# Redesigning a minibinder against tail fiber protein R

The target is tail fiber protein R: MSDVSTNLYKSQLLDYYYQRRAESSINKGSRFLISKAVFGTSSLVTKKGDGTYEIGELPKAFELAELTSQFCTINLVPTYSGGIITVRMDLDQSQLQEGKNYPFNTLVVLDNENKPIAIICVQEDSLYVGKTYTAVMAINTTTA

The starting design is a 63-residue minibinder: MLYNISIEYKDFTLEAAHDVEEDEVLYHARRLRDINGDDVDILVYNKDTGEEYDDKDYEEIRR

Modelled complex:
């Protein structure tokens, strides 16, 4: 049995995503675009006294300032096909310092105004040059 | 054989684990179910063929 930190996942599309999607369709505010993702840590993932991790119920609202130790910001190129928006999020190792470890437990997806539209929480891990990380989010835009 | 495991939420799917060895699939799928509760689907597909993992215990987890 391997100890794979990426197996503890919980994620949420935030209320702001639904708000902006709706507002943009009636030309309220700027055009809504899924734009960036930021790697860091948040208090949504906690380490328990026995060394295991807990991810509680995720909030429907999140401010970027709640993501601490932000160390990598990537630009997204969302694609659309068949009612599905696909967002691939790869760690950009060129933004990391060789030989340094970066605590990571939360990935935040931002719109074009740098406001969170989604959060992805994972068991805390250490990212570094030479370690790959990918998350793929497929958002269904068809009727529920 | 390698599998990818996805969590299907109401309005989106997150591919949560990649390149999972066949003998570890149930372990990872059970953990994802435990964390995410009953309101999601846990979907497991062969990385290369796209065929869904065929296992009796997985069928109970998937729902």
């Amino acid at each position: 049995m391997s100890d794979v930190s990426t197996n503890l996942y919980k994620s949420q599309l935030l209320d702001y995503y639904y708000q902006r999607r709706a507002e943009s369709s009636i030309n309220k505010g700027s055009r809504f675009l899924i734009s960036k993702a930021v790697f860091g840590t948040s208090s949504l993932v906690t380490k328990k006294g026995d060394g295991t991790y807990e991810i509680g119920e995720l909030p429907k609202a999140f401010e970027l300032a709640e993501l601490t130790s932000q160390f990598c910001t990537i630009n997204l190129v969302p694609t659309y096909s068949g009612g599905i928006i696909t967002v691939r999020m790869d760690l950009d190792q060129s933004q990391l310092q060789e030989g340094k470890n970066y605590p990571f437990n939360t990935l935040v997806v931002l719109d074009n105004e740098n406001k969170p539209i989604a959060i992805i929480c994972v068991q805390e891990d250490s990212l570094y040059v030479g370690k790959t990380y990918t998350a793929v989010m497929a958002i269904n835009t068809t009727t529920a | 054989m390698l599998y990818n495991i996805s969590i299907e939420y109401k309005d989106f799917t997150l591919e949560a684990a990649h390149d999972v060895e066949e003998d570890e699939v149930l372990y990872h799928a059970r953990r994802l179910r435990d964390i995410n509760g009953d309101d999601v689907d846990i979907l497991v597909y062969n990385k290369d063929t796209g065929e869904e993992y065929d296992d009796k215990d997985y069928e109970e987890i998937r729902r």

Every structure and every effect on binding described here is a computer prediction, not a measurement.

## The first loop and second strand

Trial 1, Tyr9Phe/Asp11Glu/Ala16Gln, ranks far below the starting design, our initial baseline. The binder's Tyr9 hydrogen-bonds to target Ser11, Asp11 to target Tyr18, and Ala16 packs against the target's own Tyr9. Removing a hydroxyl, lengthening an acid and enlarging a small side chain could each disturb these contacts, but the variant cannot be placed reliably enough to tell.

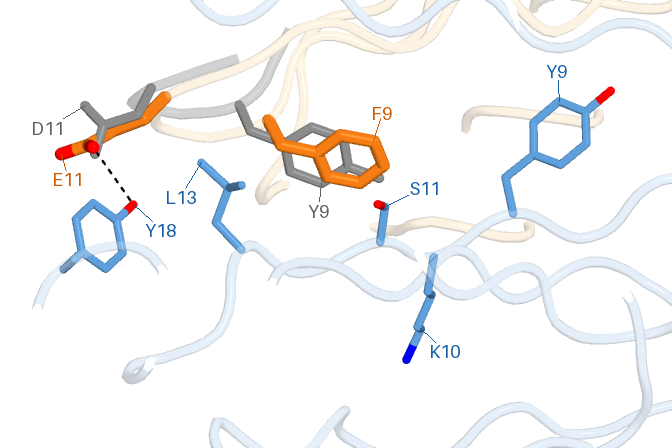
Asp11Glu and Tyr9Phe near target Ser11 and Tyr18, with old side chains gray, new ones orange and target residues blue. Throughout, dashed lines are the polar contacts of just the one model drawn; the text counts only contacts that most of the models share.

In trial 2, Phe12Leu/Thr13Val/Ile35Val, predicted affinity decreases. The binder's Phe12 covers target Ser11, Gln12, Leu13, Met137 and Ile139, Thr13 pairs its backbone with target Ala138, and Ile35, in the first helix, contacts target Leu8 and Lys10. The new pose is uncertain, though smaller side chains at 12 and 35 probably cover less surface.

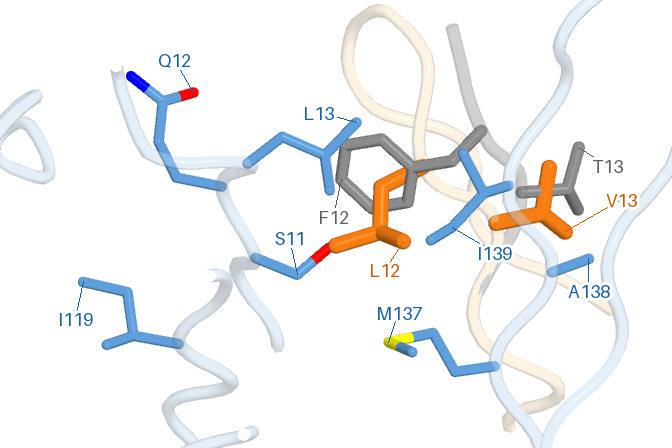
Phe12Leu and Thr13Val beside target Leu13, Met137, Ala138 and Ile139.

Trial 3 tries Phe12Asn/His18Asn/Tyr27Ile, for a large predicted loss. The binder's His18 and Tyr27 only graze target Thr134 and Asn7, respectively. No dependable pose emerges, but position 12 is the likeliest cause, since a small polar amide is a poor substitute for a ring on a partly hydrophobic patch.

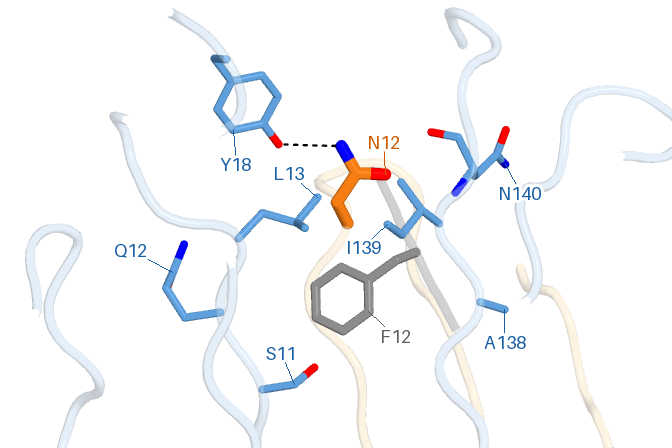
Phe12Asn near target Ser11, Gln12, Leu13 and Ile139.

With Glu15Arg/Ala16Glu/Glu24Asp in trial 4, the modelled interaction gets much weaker. In the baseline, Glu15 pairs with target Val136 through backbone hydrogen bonds, as neighboring strands do in a sheet, and Glu24 hydrogen-bonds to target Ser2. The new contacts are unresolved. Glutamate may be too large and too charged for alanine's place against target Tyr9.

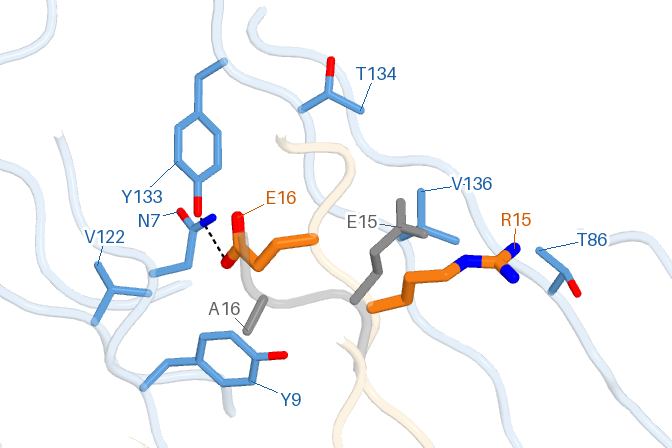
Ala16Glu and Glu15Arg near target Tyr9, Thr134 and Val136.

## Around positions 12 and 14

Trial 5, Leu14Asp/Ala16Met/Glu24Lys, is expected to hurt badly. The binder's Leu14 packs on target Tyr9 and Ile120, where aspartate would give up water for little in return. Methionine adds bulk at 16, and lysine reverses the charge at 24. Without a trustworthy pose, their separate effects remain unknown.

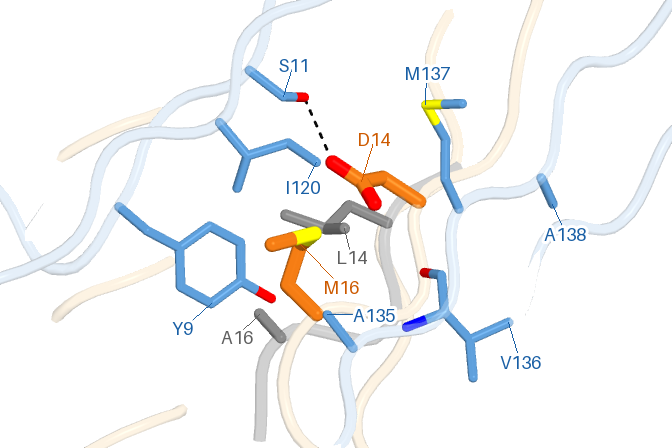
Leu14Asp and Ala16Met near target Tyr9, Ile120 and Ala135.

Phe12Arg/Glu24Ile/Ile35Thr, trial 6, ranks lower than the baseline. Two of the binder's hydrophobic packing residues turn polar, and isoleucine cannot make Glu24's side-chain hydrogen bond to target Ser2. The placement is doubtful, but a flexible, charged arginine seems ill suited to target Leu13, Met137 and Ile139.

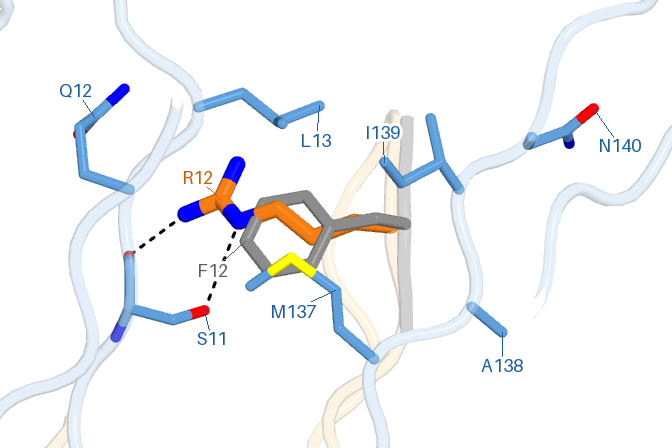
Phe12Arg beside target Leu13, Met137 and Ile139.

Trial 7 introduces Tyr9Trp/Asp11Phe/Leu14Tyr, and predicted affinity falls steeply. The first two mutations replace the binder side chains that hydrogen-bond to target Ser11 and Tyr18, and the third brings a rigid ring to Leu14's site by target Ile120. Crowding and lost hydrogen bonds are both plausible, though the model settles on no convincing arrangement.

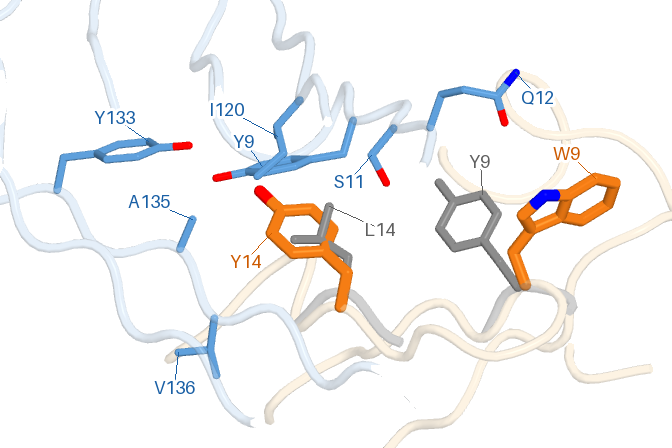
Leu14Tyr and Tyr9Trp, laid onto the earlier pose, near target Tyr9, Ser11 and Ile120.

Trial 8, Phe12Trp/Glu15Gln/Ala17Leu, brings a large predicted gain and becomes the baseline. The binder's Trp12 keeps most of phenylalanine's contacts, losing target Met137 but adding a hydrogen bond to target Ser11. Gln15 preserves the backbone pairing with target Val136 while shedding a charge. Where Ala17 hardly reached target Asn7, Leu17 packs on both Asn7 and Tyr9. Elsewhere, the binder's Arg31 loses its hydrogen bond to target Gln123. Fuller packing may explain the result, but no single mutation can be credited.

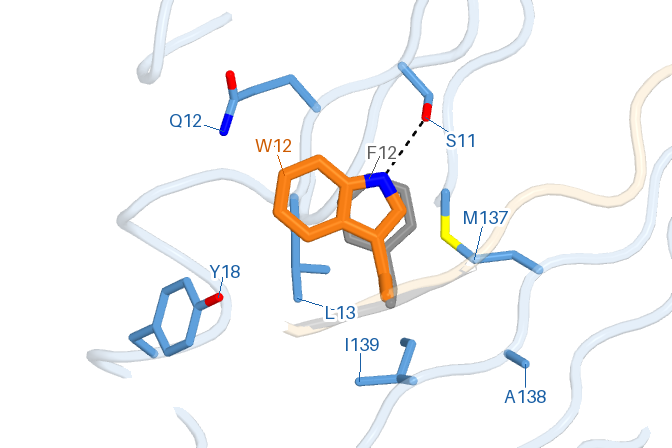
Phe12Trp among target Ser11, Gln12, Leu13, Met137 and Ile139.

## The strands and the first helix

In trial 9, Asp11Gln/Thr13Phe/Ala16Leu, the design ranks far below the new baseline. The binder's Asp11 and Thr13 pair with the backbone of target Asn140 and Ala138, and Asp11 still bonds to target Tyr18. Ala16 now both packs on target Tyr9 and hydrogen-bonds to it through the backbone. The variant's pose is unreliable, but leucine, like the earlier replacements at 16, may not fit so close an approach.

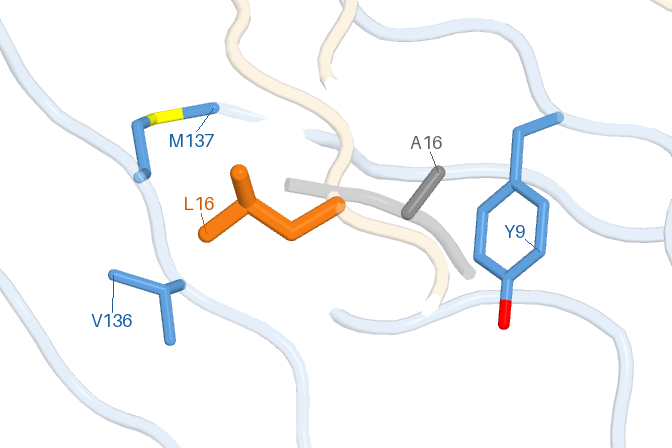
Ala16Leu, laid onto the earlier pose, near target Tyr9, Val136 and Met137.

Trial 10, Leu14Trp/Gln15Phe/Arg31Trp, makes the modelled interaction much weaker. The binder sits in a different pose. Its Trp14 packs on target Tyr9 and Tyr133 instead of Tyr9 and Ile120, and pairs with the backbone of target Thr134 and Val136. Phe15 packs on target Val136 rather than pairing with it, and Trp31 loses arginine's contact with target Leu8. The strand appears to have slipped out of register, and its new contacts evidently do not compensate.

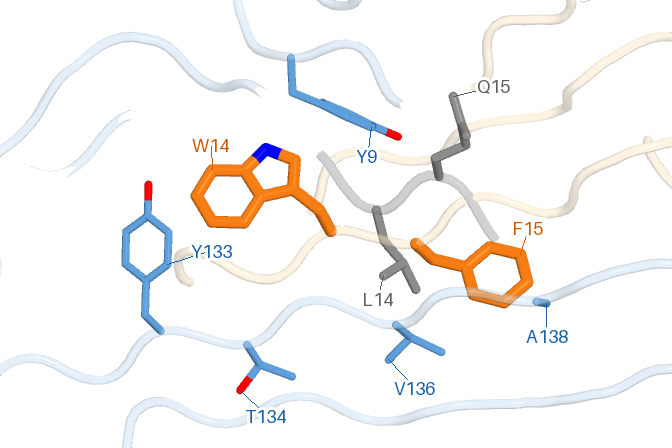
Leu14Trp and Gln15Phe near target Tyr9, Tyr133 and Val136, with the old binder laid onto the new pose.

A large predicted loss follows Glu24Lys/Ile35Lys/Asn36Gly in trial 11. The binder's Glu24 only brushes target Met1, but Ile35 packs on target Leu8, Lys10 and Ile55, and Asn36 hydrogen-bonds to the backbone of target Tyr9. Lysine could repel target Lys10, while glycine removes the bonding side chain and tends to loosen helices. Both ideas are inferences, as the new pose is uncertain.

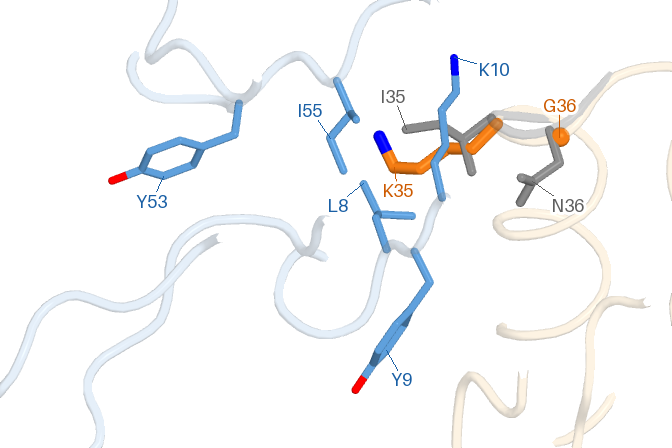
Ile35Lys and Asn36Gly, laid onto the earlier pose, near target Leu8, Tyr9, Lys10 and Ile55.

Trial 12 combines Thr13Arg/Ala16Gly/Leu17Tyr and ranks much lower. The binder's Thr13 pairs with target Ala138, while Ala16 and Leu17 both lean on target Tyr9. Glycine removes a packing methyl group and adds flexibility, so position 16 may tolerate shrinking no better than growth. The variant has no clear placement, however, and arginine or tyrosine could also be responsible.

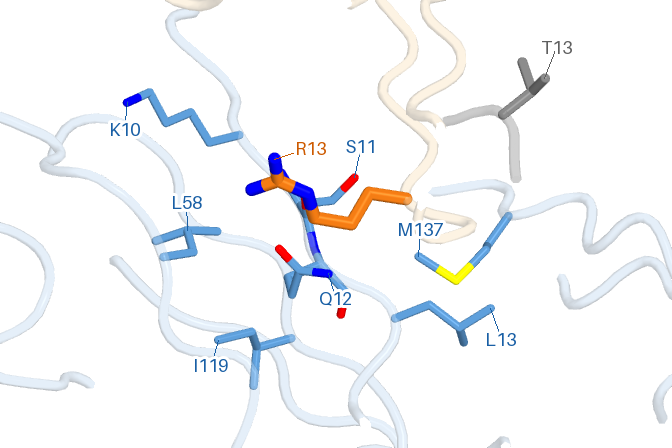
Thr13Arg, laid onto the earlier pose, near target Lys10, Ser11, Gln12 and Met137.

For trial 13, Ile7Thr/Leu14Ile/Arg31Gln, predicted affinity drops sharply. The binder's Ile7 and Leu14 pack on target Tyr9, and Arg31 on target Leu8. Threonine brings a hydroxyl to a nonpolar contact, and isoleucine branches closer to the backbone than leucine. Shape may therefore matter at 14 as well as hydrophobicity, although no firm pose confirms it.

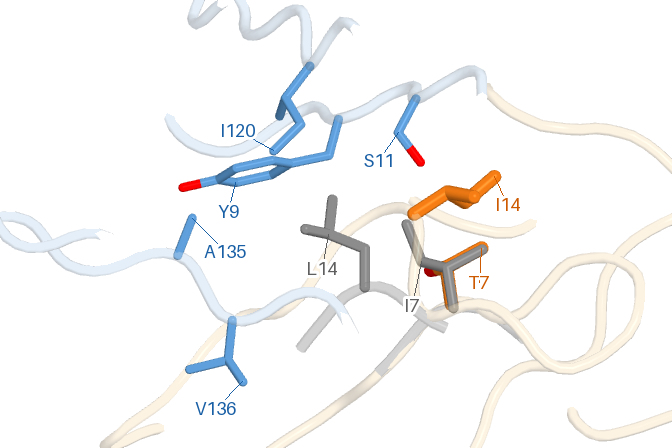
Leu14Ile and Ile7Thr, laid onto the earlier pose, near target Tyr9 and Ile120.

Tyr9Ile/Gln15Glu/Glu24Met, trial 14, is expected to hurt considerably. The binder loses the Tyr9 side chain that bonds to target Ser11, regains a charge opposite target Val136, and changes the peripheral Glu24. Glutamate already made the backbone pairing in the starting design, so that contact does not explain the loss. Removing tyrosine might, but the variant's contacts are undetermined.

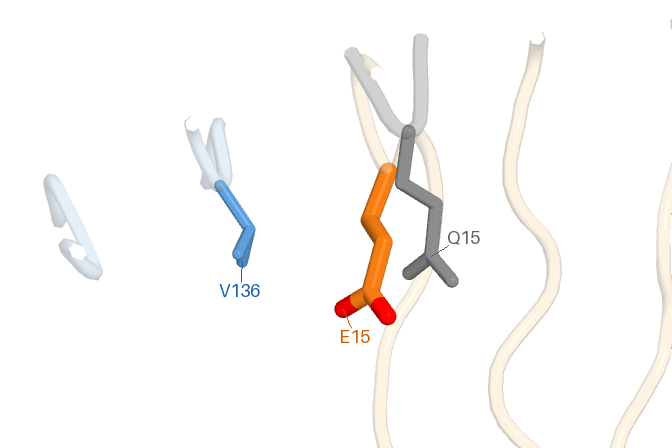
Gln15Glu beside target Val136.

Trial 15, Ile7Val/Trp12Phe/His18Arg, ranks far higher and is carried forward as the baseline. The binder's Val7 still packs on target Tyr9 and adds a backbone hydrogen bond to it, as do Ile5 and Leu14. Perhaps the smaller valine allows a closer approach. Phe12 gives up tryptophan's bond to target Ser11 but recovers target Met137. The binder's Tyr9 trades one bond to Ser11 for packing, keeping the bond to its backbone. Arg18 packs on target Thr134, replacing histidine's hydrogen bond, and lies near the like-charged target Arg88, so its contacts offer no obvious reason for the gain.

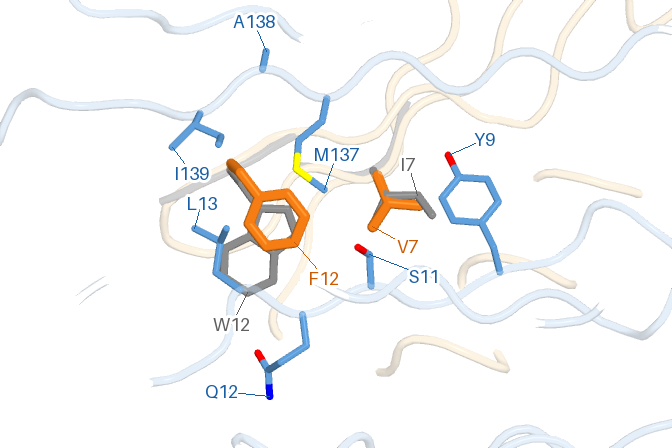
Trp12Phe and Ile7Val near target Tyr9, Ser11, Met137 and Ile139.

With Glu8Arg/Ile35Val/Lys56Tyr in trial 16, the modelled interaction weakens greatly. The binder's Glu8 and Lys56 make no lasting contact with the target, whereas Ile35 packs on target Leu8, Lys10 and Gln123. Valine is shorter and less suited to a helix, which may matter. The pose is unsettled, though, and the other mutations could affect the binder's fold or charge.

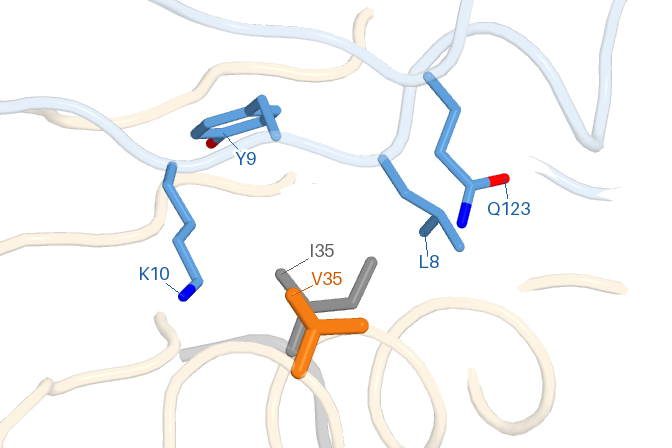
Ile35Val, laid onto the earlier pose, near target Leu8, Lys10 and Gln123.

## The whole interface

The best design comes from trial 15. It carries Ile7Val/Glu15Gln/Ala17Leu/His18Arg relative to the start, ranks far above it, and has a confidently modelled interface.

Its sequence is: MLYNISVEYKDFTLQALRDVEEDEVLYHARRLRDINGDDVDILVYNKDTGEEYDDKDYEEIRR

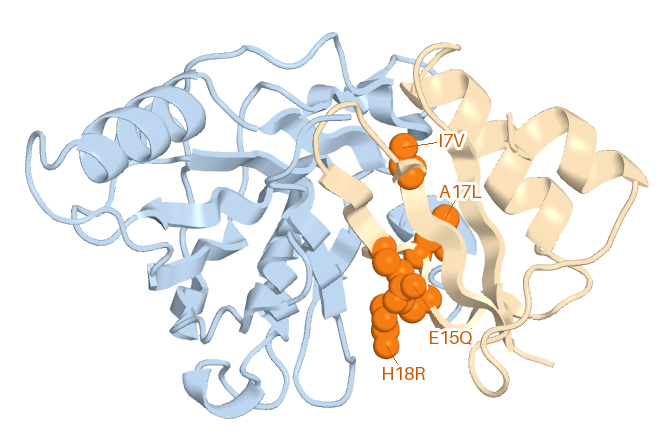
The final complex, with the target pale blue, the binder pale orange and side chains that differ from the start as orange spheres.

The predictions favor a binder whose residues 11, 13 and 15 pair with the backbone of target Asn140, Ala138 and Val136. Around target Tyr9, they favor compact nonpolar side chains: valine at binder position 7, leucine at 14 and 32, and alanine at 16. Position 12 prefers an aromatic ring over target Leu13 and Ile139, and Ile35 covers target Leu8 and Lys10. The binder's Tyr9, Asp11 and Asn36 supply hydrogen bonds to target Ser11, Tyr18 and Tyr9, respectively. Gln15, Leu17 and Arg18 accompany predicted gains, though their individual worth is untested.

The same predictions argue against resizing Ala16, replacing Leu14, putting small or charged residues at 12, shortening or charging Ile35, and removing those hydrogen-bonding side chains. Because every mutation was tried alongside others, these preferences are patterns across trials rather than isolated effects.